Tuning a minibinder against a MerR family regulator

The target is a MerR family transcriptional regulator from Actinomycetes, possibly just one domain of it: MTVHQLAVRRRPTAEGRRRLTRDEFSRRSGVHPELLRRFVALGLVQTVPEPGGEPRFPPGQLAAIARIERLRRGLGLNYAAIGLVCELLDRIQELEGRLRERSS

The starting design is an 82-residue minibinder: MTIAERIDAFFDEAQRKFRRAYPEVADEAFRRAREAFRRIAAAEGITDPERAEIEFLRFMYGFVLTEGDPDRYLPVYERMRA

The predicted pose of the binder on its target:
């Protein structure tokens, strides 16, 4: 990351298109703000800090919402259960990595 | 710790987390799942603690997907192992 890349960071925040407020993200995703707060708490959606303000939502997290909804429709699970699934998969990857290190 | 003791610890931890999402149903469903997985692990002769945890996590993945229904999560787990 260069100083030039740091200076460019203002371009998207000035227009607001690169990082969304909670309300903007809620409207674009169709997810009610209270449910969105739960998604963040469950680790299903990621946010970034905003100096002097509320956390912001990268627009790429709209794809995360679409994935969550596909899983919900395909699996019929509530959102807390989807969070548990993601946690379980993350732990499996960690342990598989440790086993690979042991075999080397 | 024995493999059986490690499996019990895995289920105790998972049950605490799952209880937040599924309070009443999780307790009985977890008891049945624990018994089923202990039998599977014994039958497979699992002796490596890290292998036991990976297989436990795969089993629990099927358990969560099927909301703890043994007629559904046992076949899911068997297919994942194949």
């Amino acid at each position: 990351m260069t100083v030039h890349q740091l200076a460019v960071r203002r371009r998207p925040t000035a227009e607001g298109r690169r990082r969304l407020t909670r309300d903007e993200f809620s409207r674009r995703s169709g997810v009610h703000p209270e449910l969105l707060r739960r998604f963040v708490a469950l680790g299903l959606v990621q946010t970034v800090p905003e100096p002097g303000g509320e956390p912001r939502f990268p627009p790429g997290q709209l794809a995360a919402i679409a994935r969550i909804e596909r899983l919900r429709r395909g699996l019929g699970l509530n959102y807390a259960a989807i969070g548990l699934v993601c946690e379980l998969l993350d732990r499996i990857q960690e342990l598989e990595g440790r086993l690979r290190e042991r075999s080397s | 710790m024995t493999i059986a003791e490690r499996i019990d610890a895995f289920f105790d931890e998972a049950q605490r987390k799952f209880r937040r999402a599924y309070p009443e149903v999780a307790d009985e469903a977890f008891r049945r799942a624990r018994e089923a997985f202990r039998r599977i692990a014994a039958a497979e002769g699992i002796t490596d603690p890290e292998r036991a945890e990976i297989e436990f996590l795969r089993f629990m993945y099927g358990f969560v997907l099927t909301e703890g229904d043994p007629d559904r999560y046992l076949p899911v787990y068997e297919r994942m192992r194949a």

The site is a mostly helical stretch of the target from Leu75 to Arg102. One end is largely nonpolar, with Leu75, Leu77, Ala80 and Ala81 leading into Leu84, Val85, Leu88, Leu89 and Ile92. Charged Glu87 and Arg91 flank the middle, and at the far end Leu95 and Leu99 lie among Glu96, Arg98 and Arg102. The binder meets this surface with its first and third helices and nearby loops.

Every structure and binding outcome here comes from prediction, and none from measurement. Each candidate adds one or two binder mutations to the baseline, meaning the best design so far, and is compared with it.

The first candidate is Glu50Arg. In the binder's third helix, Glu50 forms salt bridges with the target's Arg98 and Arg102 and rests against Leu99. The mutation is predicted to be harmful. The modelled complex is too uncertain to show new contacts, but charge offers a likely reason: a negative side chain beside two arginines has become positive, turning attraction into repulsion.

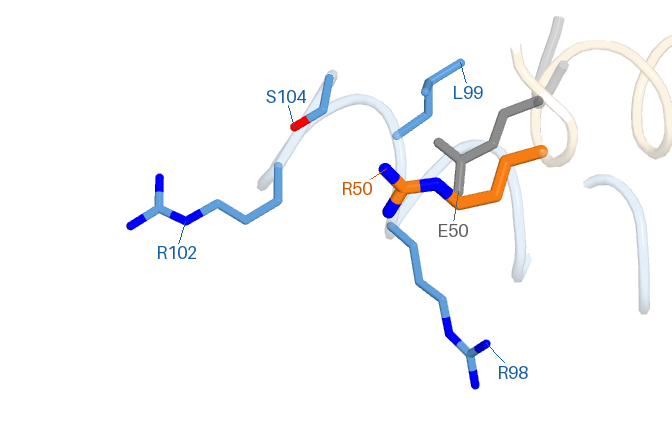
Glu50Arg, with the old side chain in gray, the new one in orange, and target residues Arg98, Leu99, Arg102 and Ser104 in blue. These views use one predicted model apiece and draw its polar contacts as dashes; only those that persist from model to model count as bonds in the text.

Leu65Asn sits at the other end of that helix, where the leucine lies against the target's Leu75. Predicted binding is weaker, and the binder has no reliable placement. Asparagine is close to leucine in size, but its amide needs hydrogen-bond partners, which a nonpolar patch probably cannot supply.

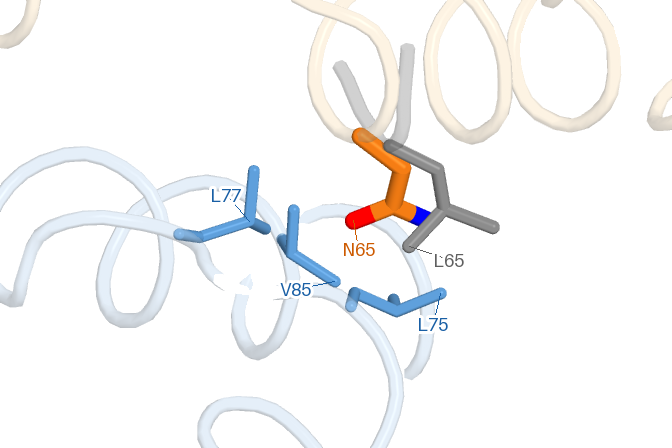
Leu65Asn beside the target's Leu75, Leu77 and Val85.

Tyr22His changes the loop after the binder's first helix, where the tyrosine touches the target's Ala81. This candidate comes out behind in the prediction. Its contacts cannot be read with confidence, though the smaller, more polar histidine ring may be a poorer cover for alanine's methyl group.

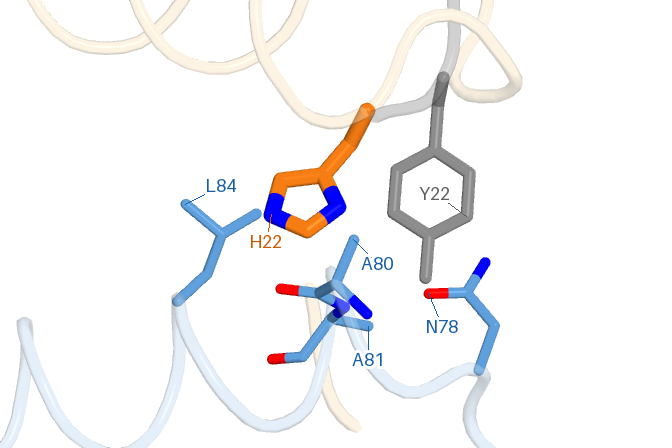
Tyr22His, laid onto the earlier design's pose, with the target's Asn78, Ala80, Ala81 and Leu84.

Tyr22Glu replaces the same tyrosine, again opposite the target's Ala81. Predicted binding is much weaker, with no dependable arrangement of the two chains. A carboxylate is costly to pull away from water, and an alanine side chain offers nothing in return. Together with the histidine result, this suggests that position 22 prefers a more hydrophobic residue.

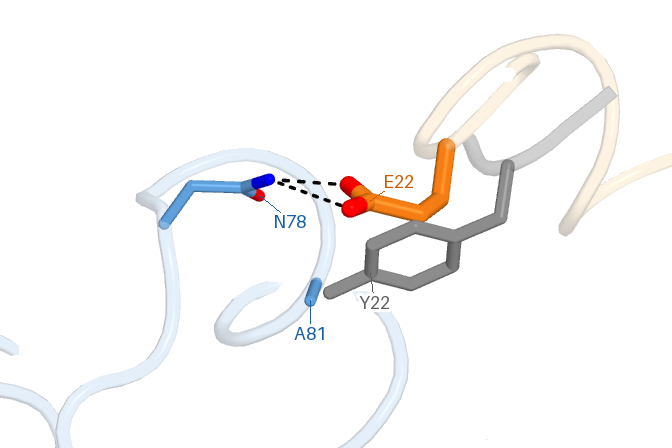
Tyr22Glu near the target's Asn78 and Ala81.

Phe18Pro falls within the binder's first helix, whose phenylalanine leans on the target's Leu84. The mutation is predicted to be very harmful. There is no trustworthy complex to inspect, but proline lacks the backbone hydrogen that a helix needs for its hydrogen bonds. The likely cost is a distorted helix, which would affect the neighboring residues as well.

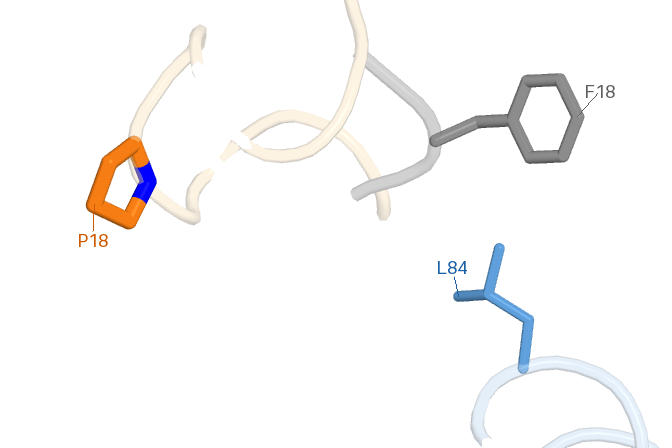
Phe18Pro, laid onto the earlier design's pose, with the target's Leu84.

Glu53Leu and Met60Arg come together in the third helix. Glu53 makes a salt bridge with the target's Arg91 and touches Leu95, while Met60 covers the target's Leu88. The pair comes out far behind in the prediction, and the binding geometry is uncertain. One mutation removes a charge partner and the other brings a charge to a nonpolar surface, so either or both could be responsible.

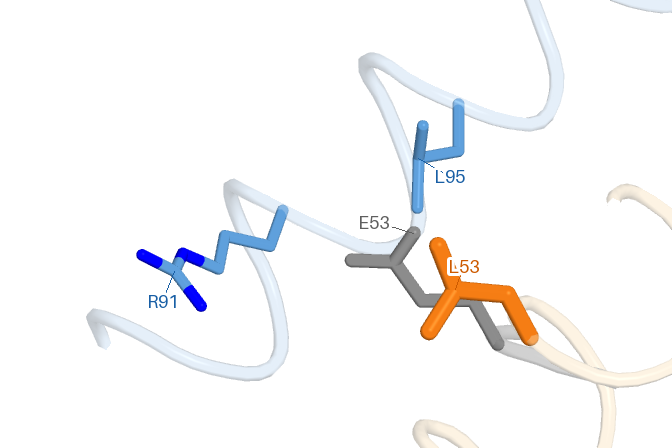
Glu53Leu with the target's Arg91 and Leu95.

Leu65Val returns to the binder leucine that touches the target's Leu75. Predicted binding is stronger, and this candidate replaces the starting design as the baseline. Val65 contacts both Leu75 and Leu77 on the target, although the binder's Val64 loses its contact with the target's Val85. Given the asparagine result, staying nonpolar seems to matter here, and the shorter valine may settle more easily into this end of the site.

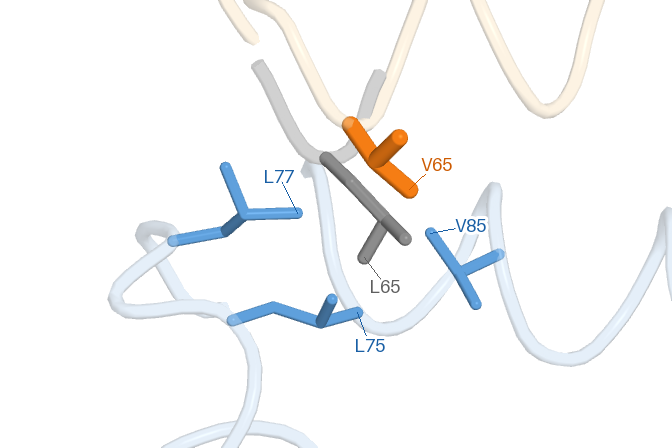
Leu65Val among the target's Leu75, Leu77 and Val85.

The next candidate combines Arg20Gly and Glu53Phe. Arg20, in the first helix, has no consistent contact with the target, while Glu53 pairs with the target's Arg91 and touches Leu95. Predicted binding is much weaker. Gly20 also makes no lasting contact, Phe53 lies against Arg91 and Leu95 without a salt bridge, and the binder's Val64 regains the target's Val85. The added packing may not repay the lost charge pair, but glycine also tends to destabilize helices, and the two effects cannot be separated.

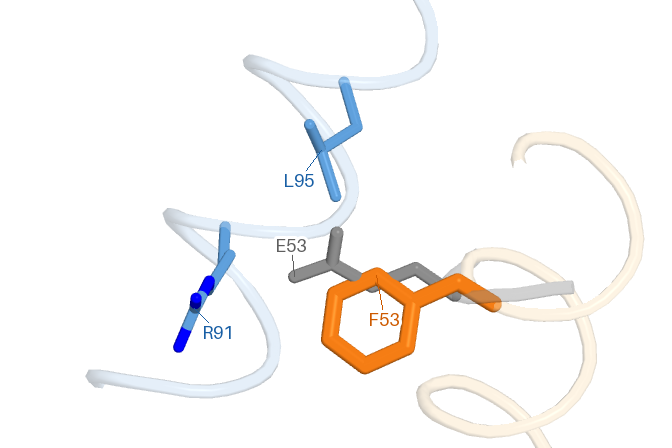
Glu53Phe beside the target's Arg91 and Leu95.

Glu53Tyr with Leu57Ile changes that same salt-bridging glutamate along with the leucine one turn away, which touches the target's Arg91 and Ile92. The combination is predicted to be very harmful. Tyr53 hydrogen-bonds to Arg91 and lies against it and Leu95, while Ile57 keeps the leucine's partners and adds the target's Leu88. More contacts evidently need not mean a better prediction. The missing salt bridge is a plausible cause, though isoleucine's branching near the backbone could also contribute.

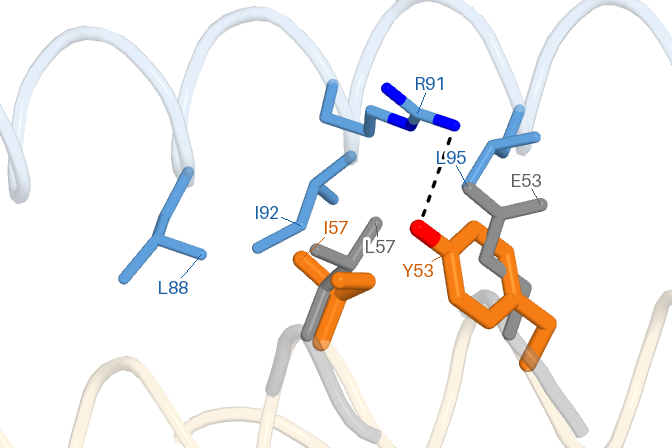
Leu57Ile and Glu53Tyr with the target's Leu88, Arg91, Ile92 and Leu95.

Asp48Gln is paired with Tyr61Trp. Asp48, in the loop before the third helix, forms a salt bridge with the target's Arg102, and Tyr61, within the helix, sits on the target's Val85 and Leu89. This candidate comes out far behind in the prediction. Gln48 has no steady partner, while Trp61 keeps the tyrosine's contacts. The binder's Tyr22 and Val64 pick up the target's Asn78 and Val85, respectively. Either the lost salt bridge or the bulk of tryptophan could be the trouble.

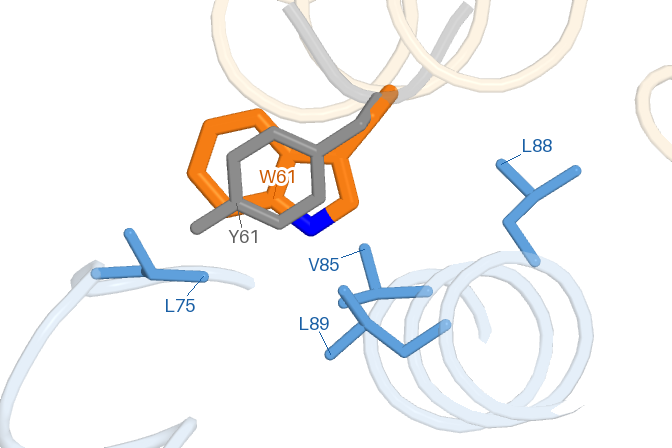
Tyr61Trp with the target's Leu75, Val85, Leu88 and Leu89.

Lys17Val and Ala21Gln both alter the first helix. Lys17 lies along the target's Leu84 and forms a salt bridge with Glu87, and Ala21 nestles against the target's Ala80 and Ala81. Predicted binding is weaker. Val17 only grazes Leu84, and Gln21 contacts that leucine in place of the alanines. The binder's Tyr22 also reaches Leu84, and its Val64 regains the target's Val85. Losing the charge pair, the close fit of a small residue, or both probably outweighs these additions.

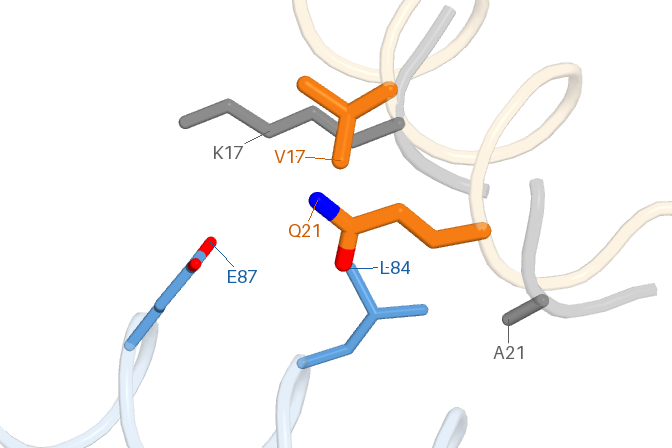
Ala21Gln and Lys17Val, with the old binder laid onto the new pose, beside the target's Leu84 and Glu87.

Tyr61Thr replaces the binder ring that rests on the target's Val85 and Leu89. It is predicted to be harmless but brings no gain, so the baseline keeps tyrosine. Thr61 makes only glancing contact with the target's Val3, Val85, Leu88, Leu89 and Ile92, while the binder's Val64 gains the target's Ala81 and Val85. The ring appears dispensable, perhaps because nearby packing makes up for it.

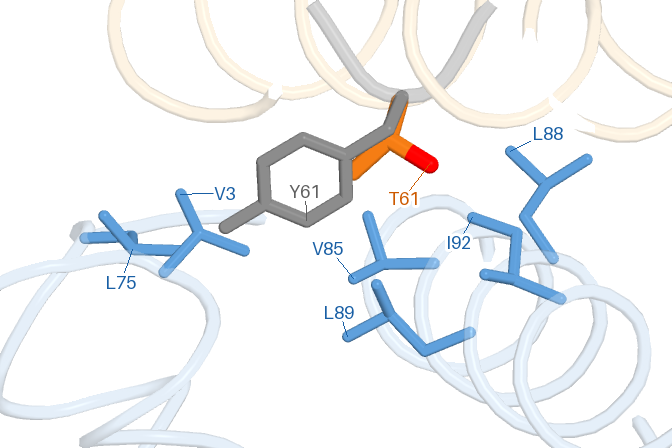
Tyr61Thr amid the target's Val3, Leu75, Val85, Leu88, Leu89 and Ile92.

Leu57His changes the third-helix leucine that touches the target's Arg91 and Ile92. Predicted binding is about the same, and the baseline stays. His57 keeps both partners and adds the target's Leu88, and the binder's Arg58 now touches Ile92. With Arg91 alongside, this position may be near enough to the polar edge of the site to accept histidine.

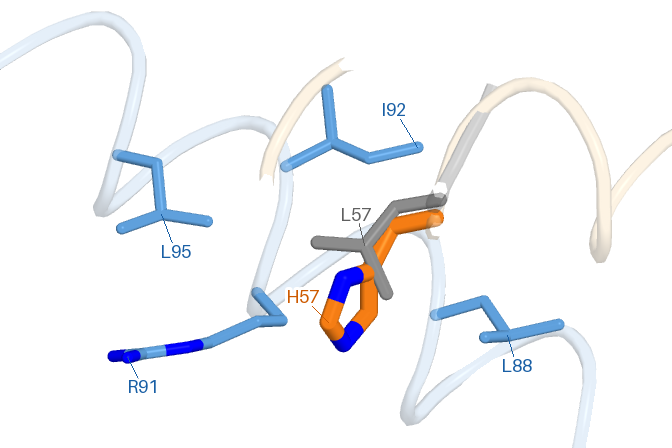
Leu57His with the target's Leu88, Arg91, Ile92 and Leu95.

Phe18Thr revisits the first-helix phenylalanine that leans on the target's Leu84. The mutation is predicted to be helpful and joins Leu65Val in the baseline. Thr18 only brushes Leu84, so the contacts do not explain the gain. A large ring is apparently unnecessary here, which supports the idea that proline's problem lies in the backbone.

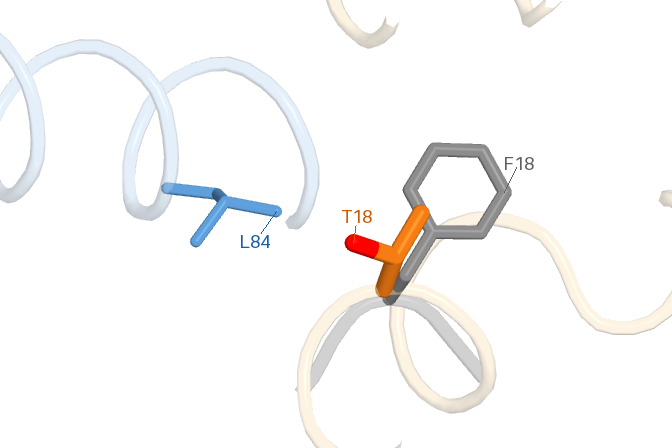
Phe18Thr next to the target's Leu84.

Ala21Leu comes with Arg51Val. In this baseline, Ala21 fits against the target's Ala80 and Ala81 and makes a backbone hydrogen bond to Asn78, while Arg51, in the third helix, lightly touches the target's Leu99. The pair comes out behind in the prediction. Leu21 loses the hydrogen bond and keeps just a faint contact with Ala80, and the binder's Lys17 comes off the target's Leu84. At the other end, Val51 settles on Leu99 and the binder's Glu50 adds packing against the target's Arg102. Leucine may be too large for the close approach at position 21, though neither mutation is tested alone.

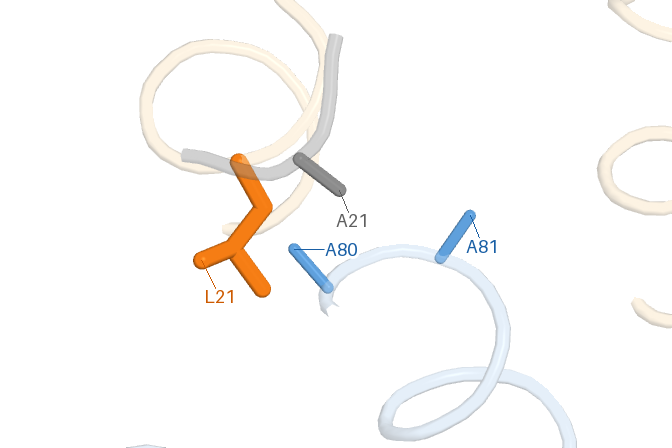
Ala21Leu opposite the target's Ala80 and Ala81.

Arg51Lys and Met80Val change two peripheral binder residues. Arg51 skims the target's Leu99, and Met80, in the fourth helix, skims the target's Leu89 and Ile92. Together they are predicted to be harmless, with no advantage, and neither is carried forward. Lys51 keeps the light touch on Leu99, and Val80 has no regular target contact. Such marginal contacts probably contribute little.

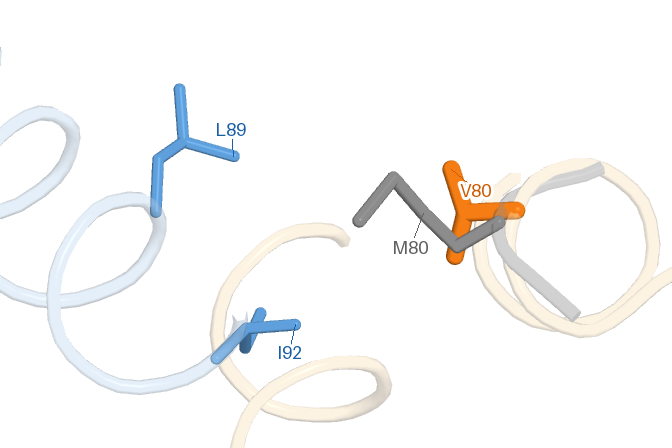
The binder's Met80Val with the target's Leu89 and Ile92.

Tyr22Leu and Ile54Leu act on opposite ends of the interface. Tyr22 touches the target's Ala81, and Ile54, in the third helix, touches the target's Leu95, Glu96 and Leu99. This candidate comes out ahead in the prediction, and both mutations enter the baseline. Leu22 stays on Ala81, while Leu54 keeps the isoleucine's partners and adds the target's Ile92. The binder's Glu67 takes over from Val65 in touching the target's Leu77. Leucine plausibly suits the nonpolar setting of position 22 and extends the packing at 54, but the credit belongs to the pair.

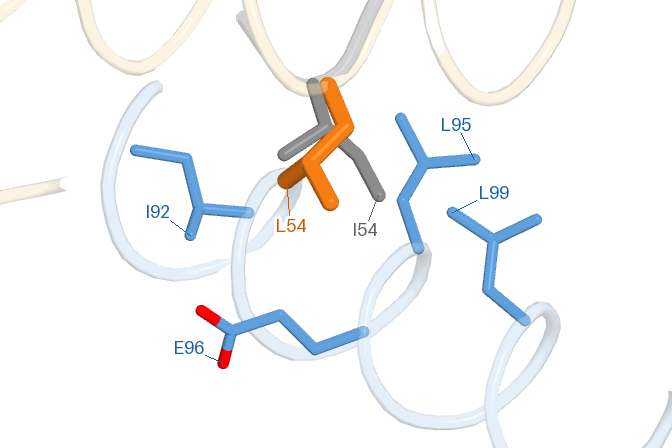
Ile54Leu with the target's Ile92, Leu95, Glu96 and Leu99.

Met60Phe replaces the third-helix methionine that covers the target's Leu88. It comes out about level in the prediction and is not kept. Phe60 reaches the target's Leu84 as well as Leu88, while the binder's Thr18 loses Leu84 and its Glu50 gains the target's Leu95. This looks like one workable packing arrangement traded for another.

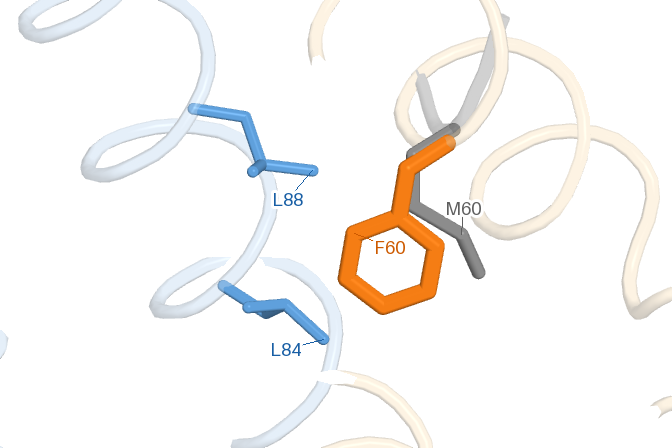
Met60Phe beside the target's Leu84 and Leu88.

Asp48Gln now appears alone, changing the binder's loop aspartate that pairs with the target's Arg102. Predicted binding is essentially unchanged, and the baseline keeps aspartate. Gln48 makes no persistent target contact, so this salt bridge seems expendable, perhaps because the binder's Glu50 also pairs with Arg102. That points to tryptophan as the likelier problem in the earlier combination with Tyr61Trp, although the baseline has changed in between.

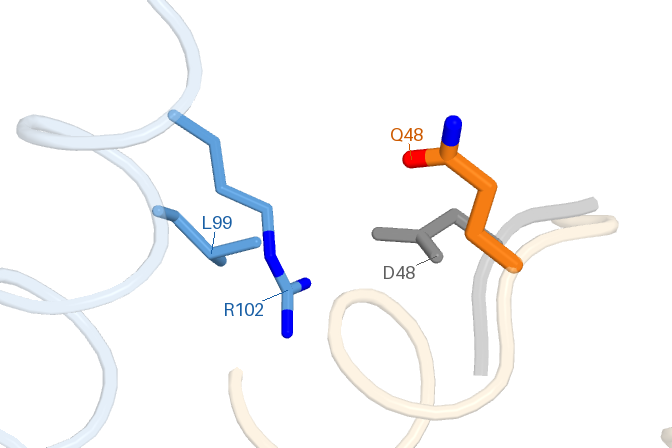
Asp48Gln near the target's Leu99 and Arg102.

The best design overall carries Phe18Thr, Tyr22Leu, Ile54Leu and Leu65Val. It comes out far ahead of the starting design in the prediction, and its interface is modelled with confidence.

Its sequence is: MTIAERIDAFFDEAQRKTRRALPEVADEAFRRAREAFRRIAAAEGITDPERAELEFLRFMYGFVVTEGDPDRYLPVYERMRA

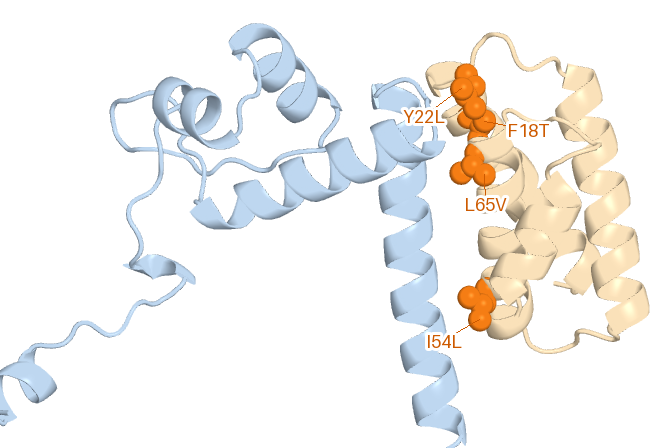
The whole final complex, with the target in pale blue, the binder in pale orange and the side chains that differ from the start as orange spheres.

Against this target, the predictions favor a mostly nonpolar helical face bordered by complementary charges. The binder's Leu54, Leu57, Met60, Tyr61 and Val64 cover the target's hydrophobic strip from Leu84 to Leu99. This face has some latitude, accepting histidine at 57, phenylalanine at 60 or threonine at 61. Toward the nonpolar end of the site, the predictions favor modest side chains on the binder: valine at 65 against the target's Leu75, leucine at 22 against Ala81, threonine at 18 beside Leu84, and probably alanine at 21, where the backbone reaches the target's Asn78.

Among the charges, the clearest case is the binder's Glu50, where an acid facing the target's Arg98 and Arg102 is favored over arginine. The binder's Glu53, opposite the target's Arg91, also looks worth keeping, since every candidate that replaces it falls far behind in the prediction, though always with a second mutation. The binder's Lys17 and Arg58 pair with the target's Glu87 and Glu96, while the salt bridge from position 48 appears optional.

The predictions argue against a positive charge at 50, proline at 18, asparagine at 65, and histidine or especially glutamate at 22. With less certainty, because the evidence comes from paired mutations, they also discourage larger residues at 21, arginine at 60 and tryptophan at 61.